# Side-chain substitutions in a minibinder against a PTS EIIB protein

The target was a PTS EIIB type-4 domain-containing protein from Lactobacillales, or possibly one domain of it.

Target sequence: MTVVGARIDNRLLHGIVATSWAPRSNANRVMVIDDEVADNPVEKQAMRLGRPTGMATSIISRRVALENFKKHKYDRQRVFIVSKTPEVFLDLINSGVKISELILGGTLTYEGAIKVTNRAYIKKEQLSVYQQILDKECTIISQYVPNDKKIDVSKFIKRSE

Starting minibinder, 91 residues: MTEEEWIEEVLELYAEVAEQFIEKAEKEIEDEEELQKKKRKIMRKLLKSLRRFMKGQFDISRSETNRRVLDYLKRKGLKELKDLFDGVKDD

Modelled complex:
Amino acid sequence: MTVVGARIDNRLLHGIVATSWAPRSNANRVMVIDDEVADNPVEKQAMRLGRPTGMATSIISRRVALENFKKHKYDRQRVFIVSKTPEVFLDLINSGVKISELILGGTLTYEGAIKVTNRAYIKKEQLSVYQQILDKECTIISQYVPNDKKIDVSKFIKRSE
Amino acid sequence: MTEEEWIEEVLELYAEVAEQFIEKAEKEIEDEEELQKKKRKIMRKLLKSLRRFMKGQFDISRSETNRRVLDYLKRKGLKELKDLFDGVKDD
Repeated sequence: MTVVGARIDNRLLHGIVATSWAPRSNANRVMVIDDEVADNPVEKQAMRLGRPTGMATSIISRRVALENFKKHKYDRQRVFIVSKTPEVFLDLINSGVKISELILGGTLTYEGAIKVTNRAYIKKEQLSVYQQILDKECTIISQYVPNDKKIDVSKFIKRSE
Repeated sequence: MTEEEWIEEVLELYAEVAEQFIEKAEKEIEDEEELQKKKRKIMRKLLKSLRRFMKGQFDISRSETNRRVLDYLKRKGLKELKDLFDGVKDD
């Protein structure tokens, strides 16, 4: 299985991802999918400075990620993916990438959003995206650090229906 | 690597990039007024990018980013960059 971890995190590749989440998944590649960082050479390089030791690092746009997976570029690798939004993960799943679990790790606070934890919120306009991910046999849990209690995000999505 | 060590390396990276763009501008622009305008534009763009990165990556505010930039430039004796920074930091 190519994708060994998938996490929504508004801070992308930051300390907890670099030192805990990505290494614990036994990934040999950490992949940041974010259009803004991918298009900014200095920010891209700044983010690379924090890469996990011994891992390859991809900092790429959504379009490039979809193209590369379609070309089977990562078939012999163990990839941990982090992005800010659920839409990226749904696009990957719909394109044929197998993702069994998505971690809702951290988001911004949004007015009127559904609070899952102090660090993780779901925008009401994104409820459909999360539901579609669940419908594709991908579980969604919320944890900030690996030792946190696993919170089943599906309960927050179904309750809002 | 600690978060503070990472921040220090990011500040160094942005300073090096600023110097490279300024050197290029100095080679290409003869008119002193046009050159200084270009230098300020370079600094504004890099500072905007740095602030976005510091907030996103480290949850560091604009004002704290400015403080860290000033401290870094003073510690490294980077007088021209400091003068440019002082001229644009409130934009």

The site combined a helical stretch of the target, from V42 to G50, with a loop carrying R11, L13 and H14. On binder helix 1, W6 lay against target H14, M47, L49 and G50 and hydrogen-bonded to the A46 backbone. Binder V10, L13, Y14 and V17 together covered target V42, Q45 and A46.

On binder helix 2, F53 rested on target E43, A46 and M47. Binder S49 and R52 made polar contacts with that same E43, and binder Q57 hydrogen-bonded to the target loop.

All structures and binding outcomes here were computed, not measured. Each design was built on the best one so far, called the template.

## 1. E to K at position 3, L to Y at position 13

With these helix 1 substitutions, binding was expected to fall sharply relative to the template. Binder E3 had only grazed target R11, whereas binder L13 had sat against target V42, Q45 and A46. The variant could not be placed reliably on the target, and this design alone could not apportion the loss.

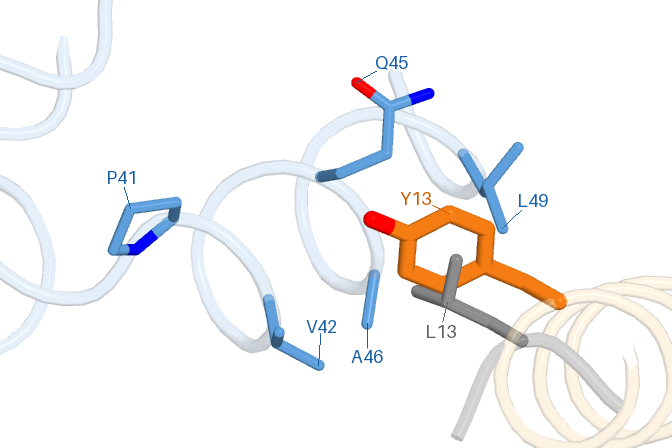
L to Y at position 13 near target V42, Q45 and A46, with the old side chain gray, the new one orange and target residues blue. These views use one predicted model apiece and draw its polar contacts as dashes; a bond that most other predictions lack is treated as absent in the text.

## 2. L to Y at position 13

The tyrosine alone was one to drop, predicted to bind worse. It kept leucine's contacts with target V42 and Q45 but lost A46, suggesting that a large, flat ring fit this surface less well than a branched chain. The loss was milder than in design 1, so the lysine had probably added to the damage there.

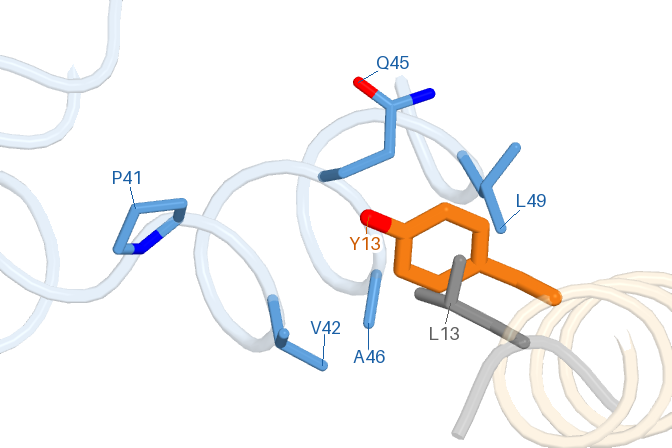
L to Y at position 13, with target P41, V42, Q45, A46 and L49.

## 3. F to R at position 21

Against the template, this substitution likely won on binding. On helix 1, binder F21 had made no consistent target contact, and the arginine only brushed target V42, so the contacts did not explain the gain. R21 was carried forward.

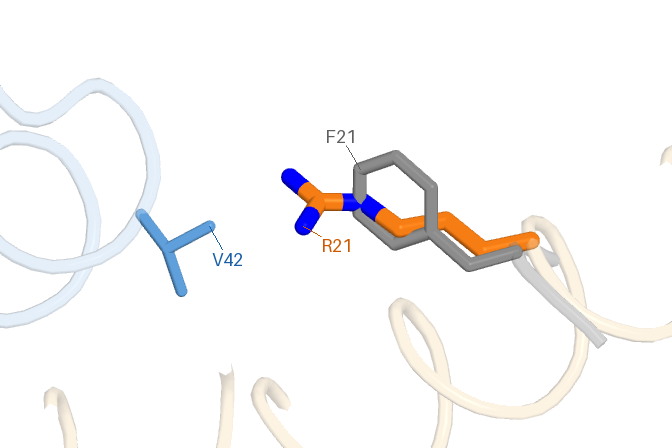
F to R at position 21, with target V42.

## 4. Q to V at position 57

Once valine was in place, binding was expected to rise greatly, and V57 joined the template. From helix 2, the glutamine side chain had hydrogen-bonded to the backbone of target R11 and L13. Valine gave up those bonds, kept its own backbone hydrogen bond to R11 and settled against target H14.

A salt bridge between binder E3 and target R11 also disappeared. A compact nonpolar contact with the histidine ring may have been worth more than these polar interactions, which have to compete with water.

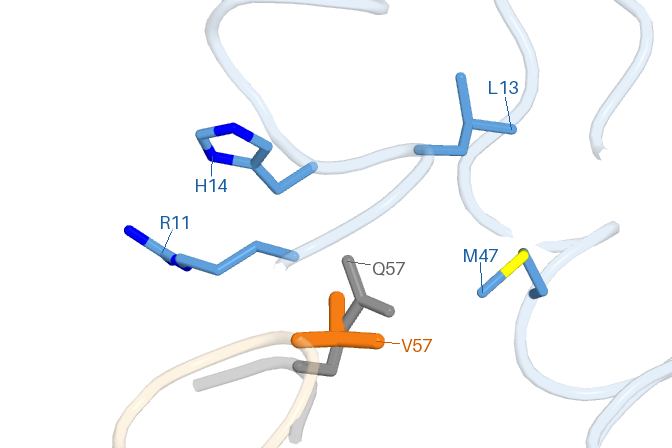
Q to V at position 57, with target R11, L13, H14 and M47.

## 5. S to H at position 49

This design was a discard, with far worse predicted binding. Binder S49 on helix 2 had hydrogen-bonded to target E43, and histidine bonded to target N40 instead. The ring was probably too large to reproduce serine's short-range bond.

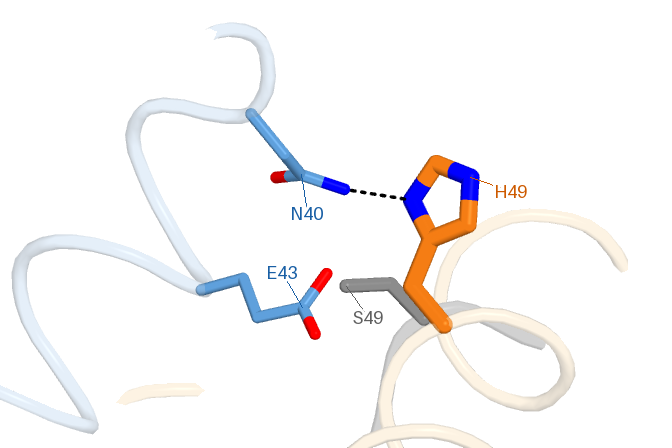
S to H at position 49, with target N40 and E43.

## 6. V to I at position 10, S to D at position 49

Compared with the template, this pair likely lost on binding. Binder I10 touched target A46 just as valine had. Binder D49 traded the hydrogen bond to target E43 for one to N40 and put a negative charge near E43. Repulsion was a plausible cause, although neither substitution was tested alone.

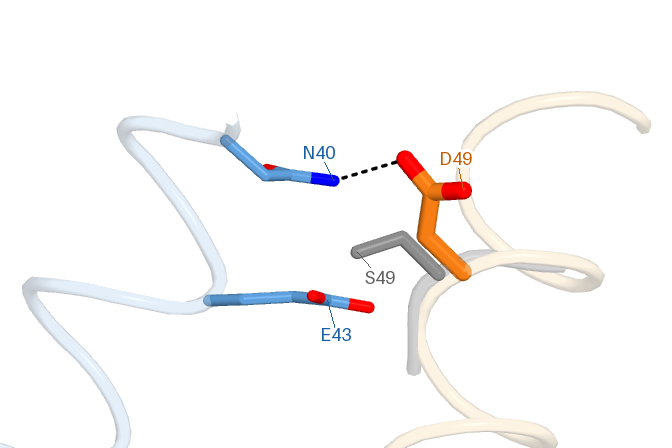
S to D at position 49, with target N40 and E43.

## 7. R to S at position 52

With serine here, binding was expected to stay about level, and the template kept R52. The arginine on helix 2 had formed a salt bridge with target E43, which serine hardly reached. That bridge apparently added little net binding, as is common for charge pairs exposed to water.

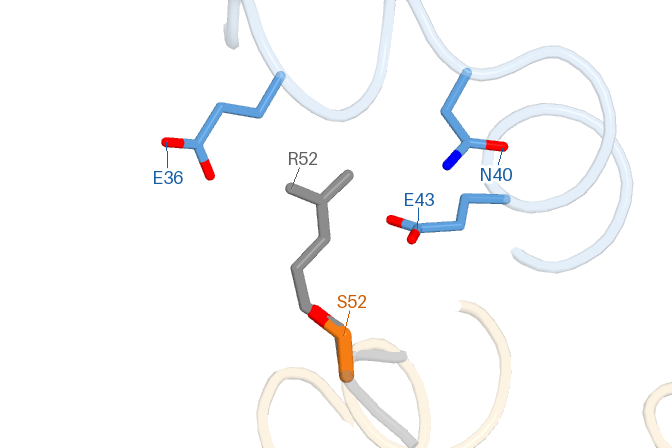
R to S at position 52, with target E36, N40 and E43.

## 8. F to H at position 53

The histidine variant was dropped, as it was modelled to bind far worse. It still met target A46 and M47 but lost phenylalanine's packing against E43. Binder W6 also lost target M47, and binder L13 lost target V42. The smaller, more polar ring seemed to loosen the hydrophobic center across both helices.

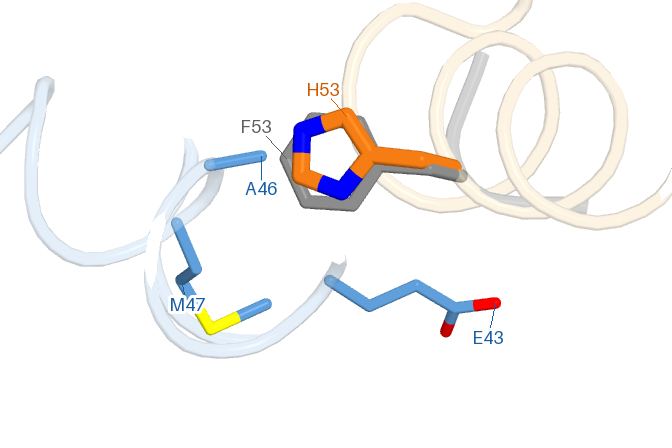
F to H at position 53, with target E43, A46 and M47.

## 9. G to R at position 56, V to R at position 57

Against the template, the two arginines likely lost by a wide margin. Binder G56 on helix 2 had only skimmed target N10 and R11. R56 gained a backbone hydrogen bond to target R11 and a salt bridge with E36, but sat near the target's positive K84.

Binder R57 kept its backbone bond, added bonds to the backbone of target R11 and L13, and leaned on target M47 instead of H14. Binder L13 lost target V42. Repulsion and lost packing may have outweighed the new bonds.

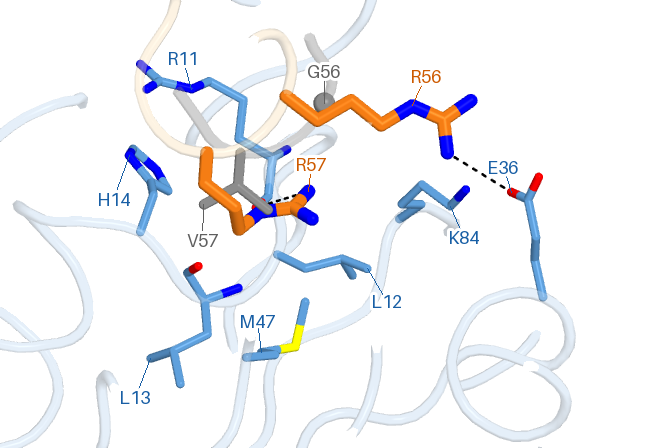
G to R at position 56 and V to R at position 57, with target R11, H14, E36, M47 and K84.

## 10. V to F at position 17, F to E at position 53

With both substitutions made, binding was expected to decrease steeply. Binder V17 had rested on target V42, and binder F53 on target E43, A46 and M47, but no dependable bound arrangement emerged for the variant. Glutamate would have removed the ring and brought a like charge toward E43, though the extra bulk at position 17 could also have hurt.

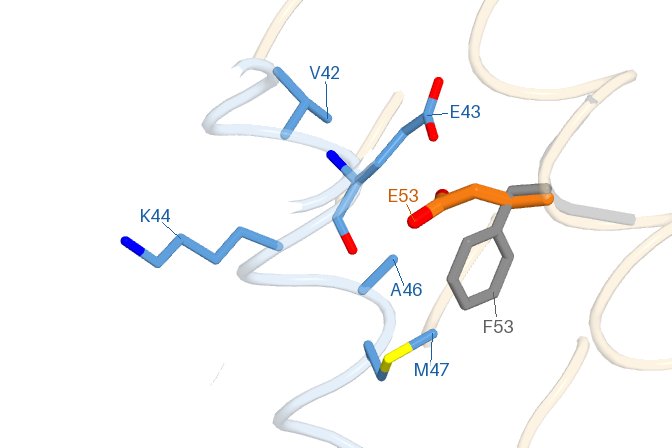
F to E at position 53, laid onto the template's pose, with target E43, A46 and M47.

## 11. V to R at position 57

This arginine alone was one to leave out, with weaker predicted binding. It hydrogen-bonded to target R11 but again exchanged target H14 for M47. Binder L13 again lost target V42, while binder W6 picked up target L13. The result supported a preference for compact packing at H14, and the larger loss in design 9 suggested that R56 had carried a cost of its own.

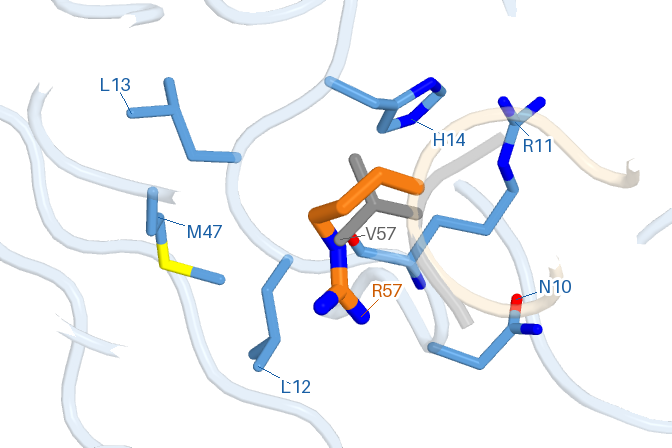
V to R at position 57, with target R11, L13, H14 and M47.

## 12. R to E at position 52, F to Y at position 53

Set against the template, this pair likely lost heavily on binding. Both original residues had contacted target E43, and the variant had no trustworthy docked position. Since serine had been tolerated at 52, losing the salt bridge was an unlikely explanation. Repulsion from E43, a poorly accommodated tyrosine hydroxyl, or both could have been responsible.

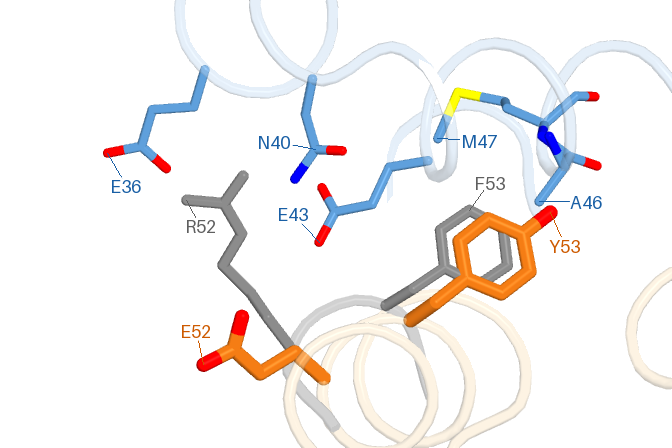
R to E at position 52 and F to Y at position 53, with target E36, E43, A46 and M47.

## 13. S to R at position 49

Once arginine replaced serine, binding was expected to fall far below the template's. Despite its complementary charge, binder R49 did not engage target E43 and only grazed N40. Binder R52 lost its bridge to E43 as well. As with histidine, the side chain was probably too big for the spot.

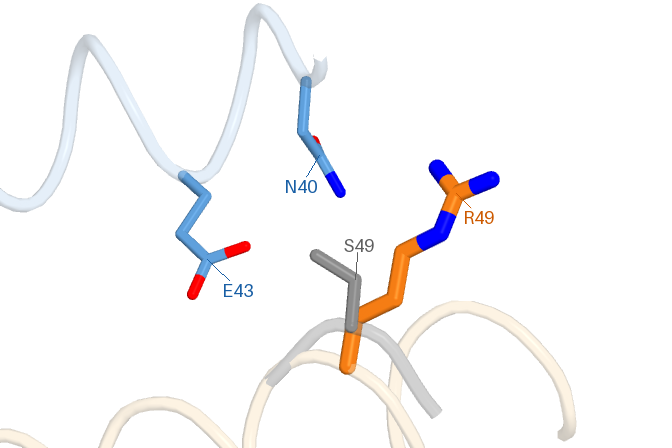
S to R at position 49, with target N40 and E43.

## 14. E to I at position 9

The isoleucine design was set aside, predicted to bind worse. On helix 1, it turned glutamate's glancing contact with target L49 into steady packing, and binder E3 regained its salt bridge with target R11. These added contacts did not account for the decline.

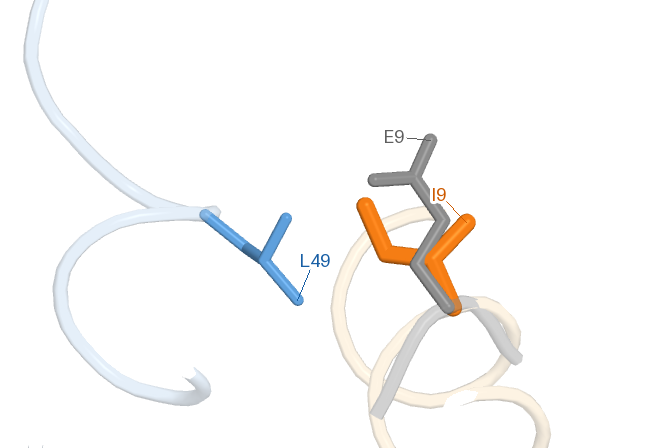
E to I at position 9, with target L49.

## 15. S to N at position 49, D to W at position 59

Against the template, this combination likely came out behind on binding. Binder N49 still lay against target E43, but its hydrogen bond went to N40. In a binder loop, W59 rested on target R11, which aspartate had scarcely touched. Earlier results at position 49 pointed toward the asparagine, without clearing the tryptophan.

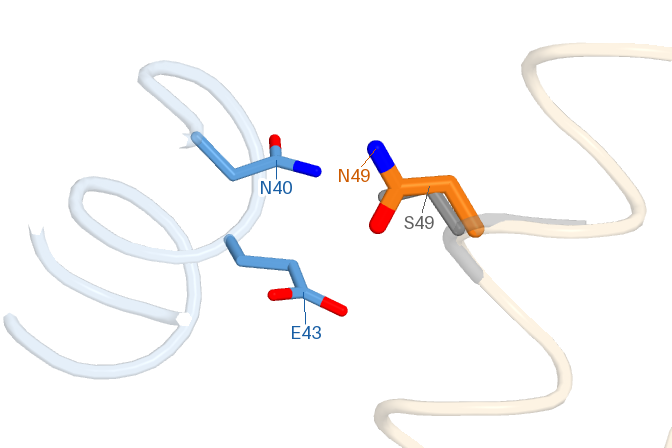
S to N at position 49, with target N40 and E43.

## 16. Q to E at position 20, D to I at position 59

With this pair, binding was expected to increase, and both substitutions entered the template. Binder position 20 on helix 1 had no lasting target contact before or after. Binder I59 packed against target R11, where aspartate had made little contact. Arginine's long side chain offers nonpolar surface, which could explain the gain, but neither substitution was isolated.

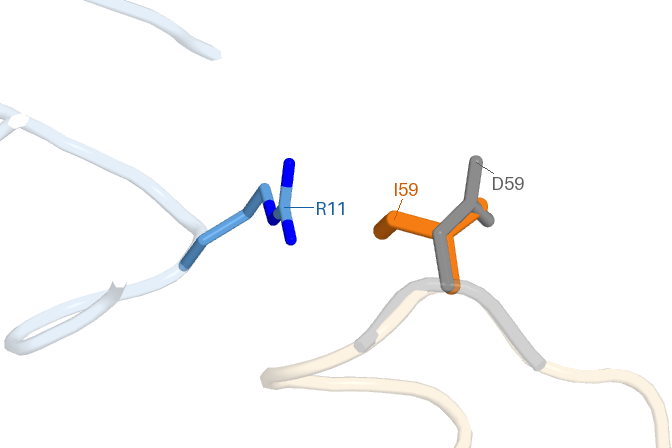
D to I at position 59, with target R11.

## The resulting binder and what the target wants

Design 16 was the best overall: MTEEEWIEEVLELYAEVAEERIEKAEKEIEDEEELQKKKRKIMRKLLKSLRRFMKGVFIISRSETNRRVLDYLKRKGLKELKDLFDGVKDD

It carried Q to E at position 20, F to R at position 21, Q to V at position 57 and D to I at position 59. It was predicted to bind far better than the start, with a confidently modelled interface in which binder R52 bridged both target E36 and E43.

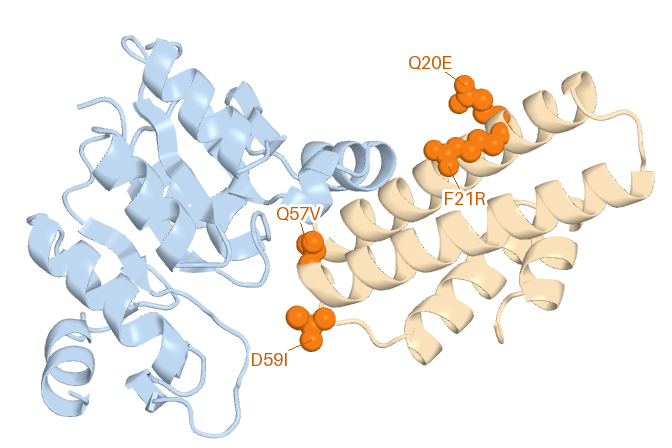
The whole final complex, with the target pale blue, the binder pale orange and side chains that differ from the start as orange spheres.

The predictions favored a hydrophobic center, with binder F53 over target E43, A46 and M47, and leucine rather than tyrosine at binder position 13. Binder W6, V10, Y14 and V17 completed that surface, though none was varied alone. At the target loop, they favored a compact valine at 57 against H14. Isoleucine at 59 against target R11 was favored together with binder E20, and binder R21 helped for no evident structural reason.

Beside target E43, the predictions favored a small hydrogen-bonding serine at 49, since every design that replaced it fared worse. Position 52 accepted either arginine or serine. They argued against replacing F53, against arginine at 57 and against isoleucine at 9. Acidic residues near target E43 also looked best avoided, although each was tried only alongside another substitution.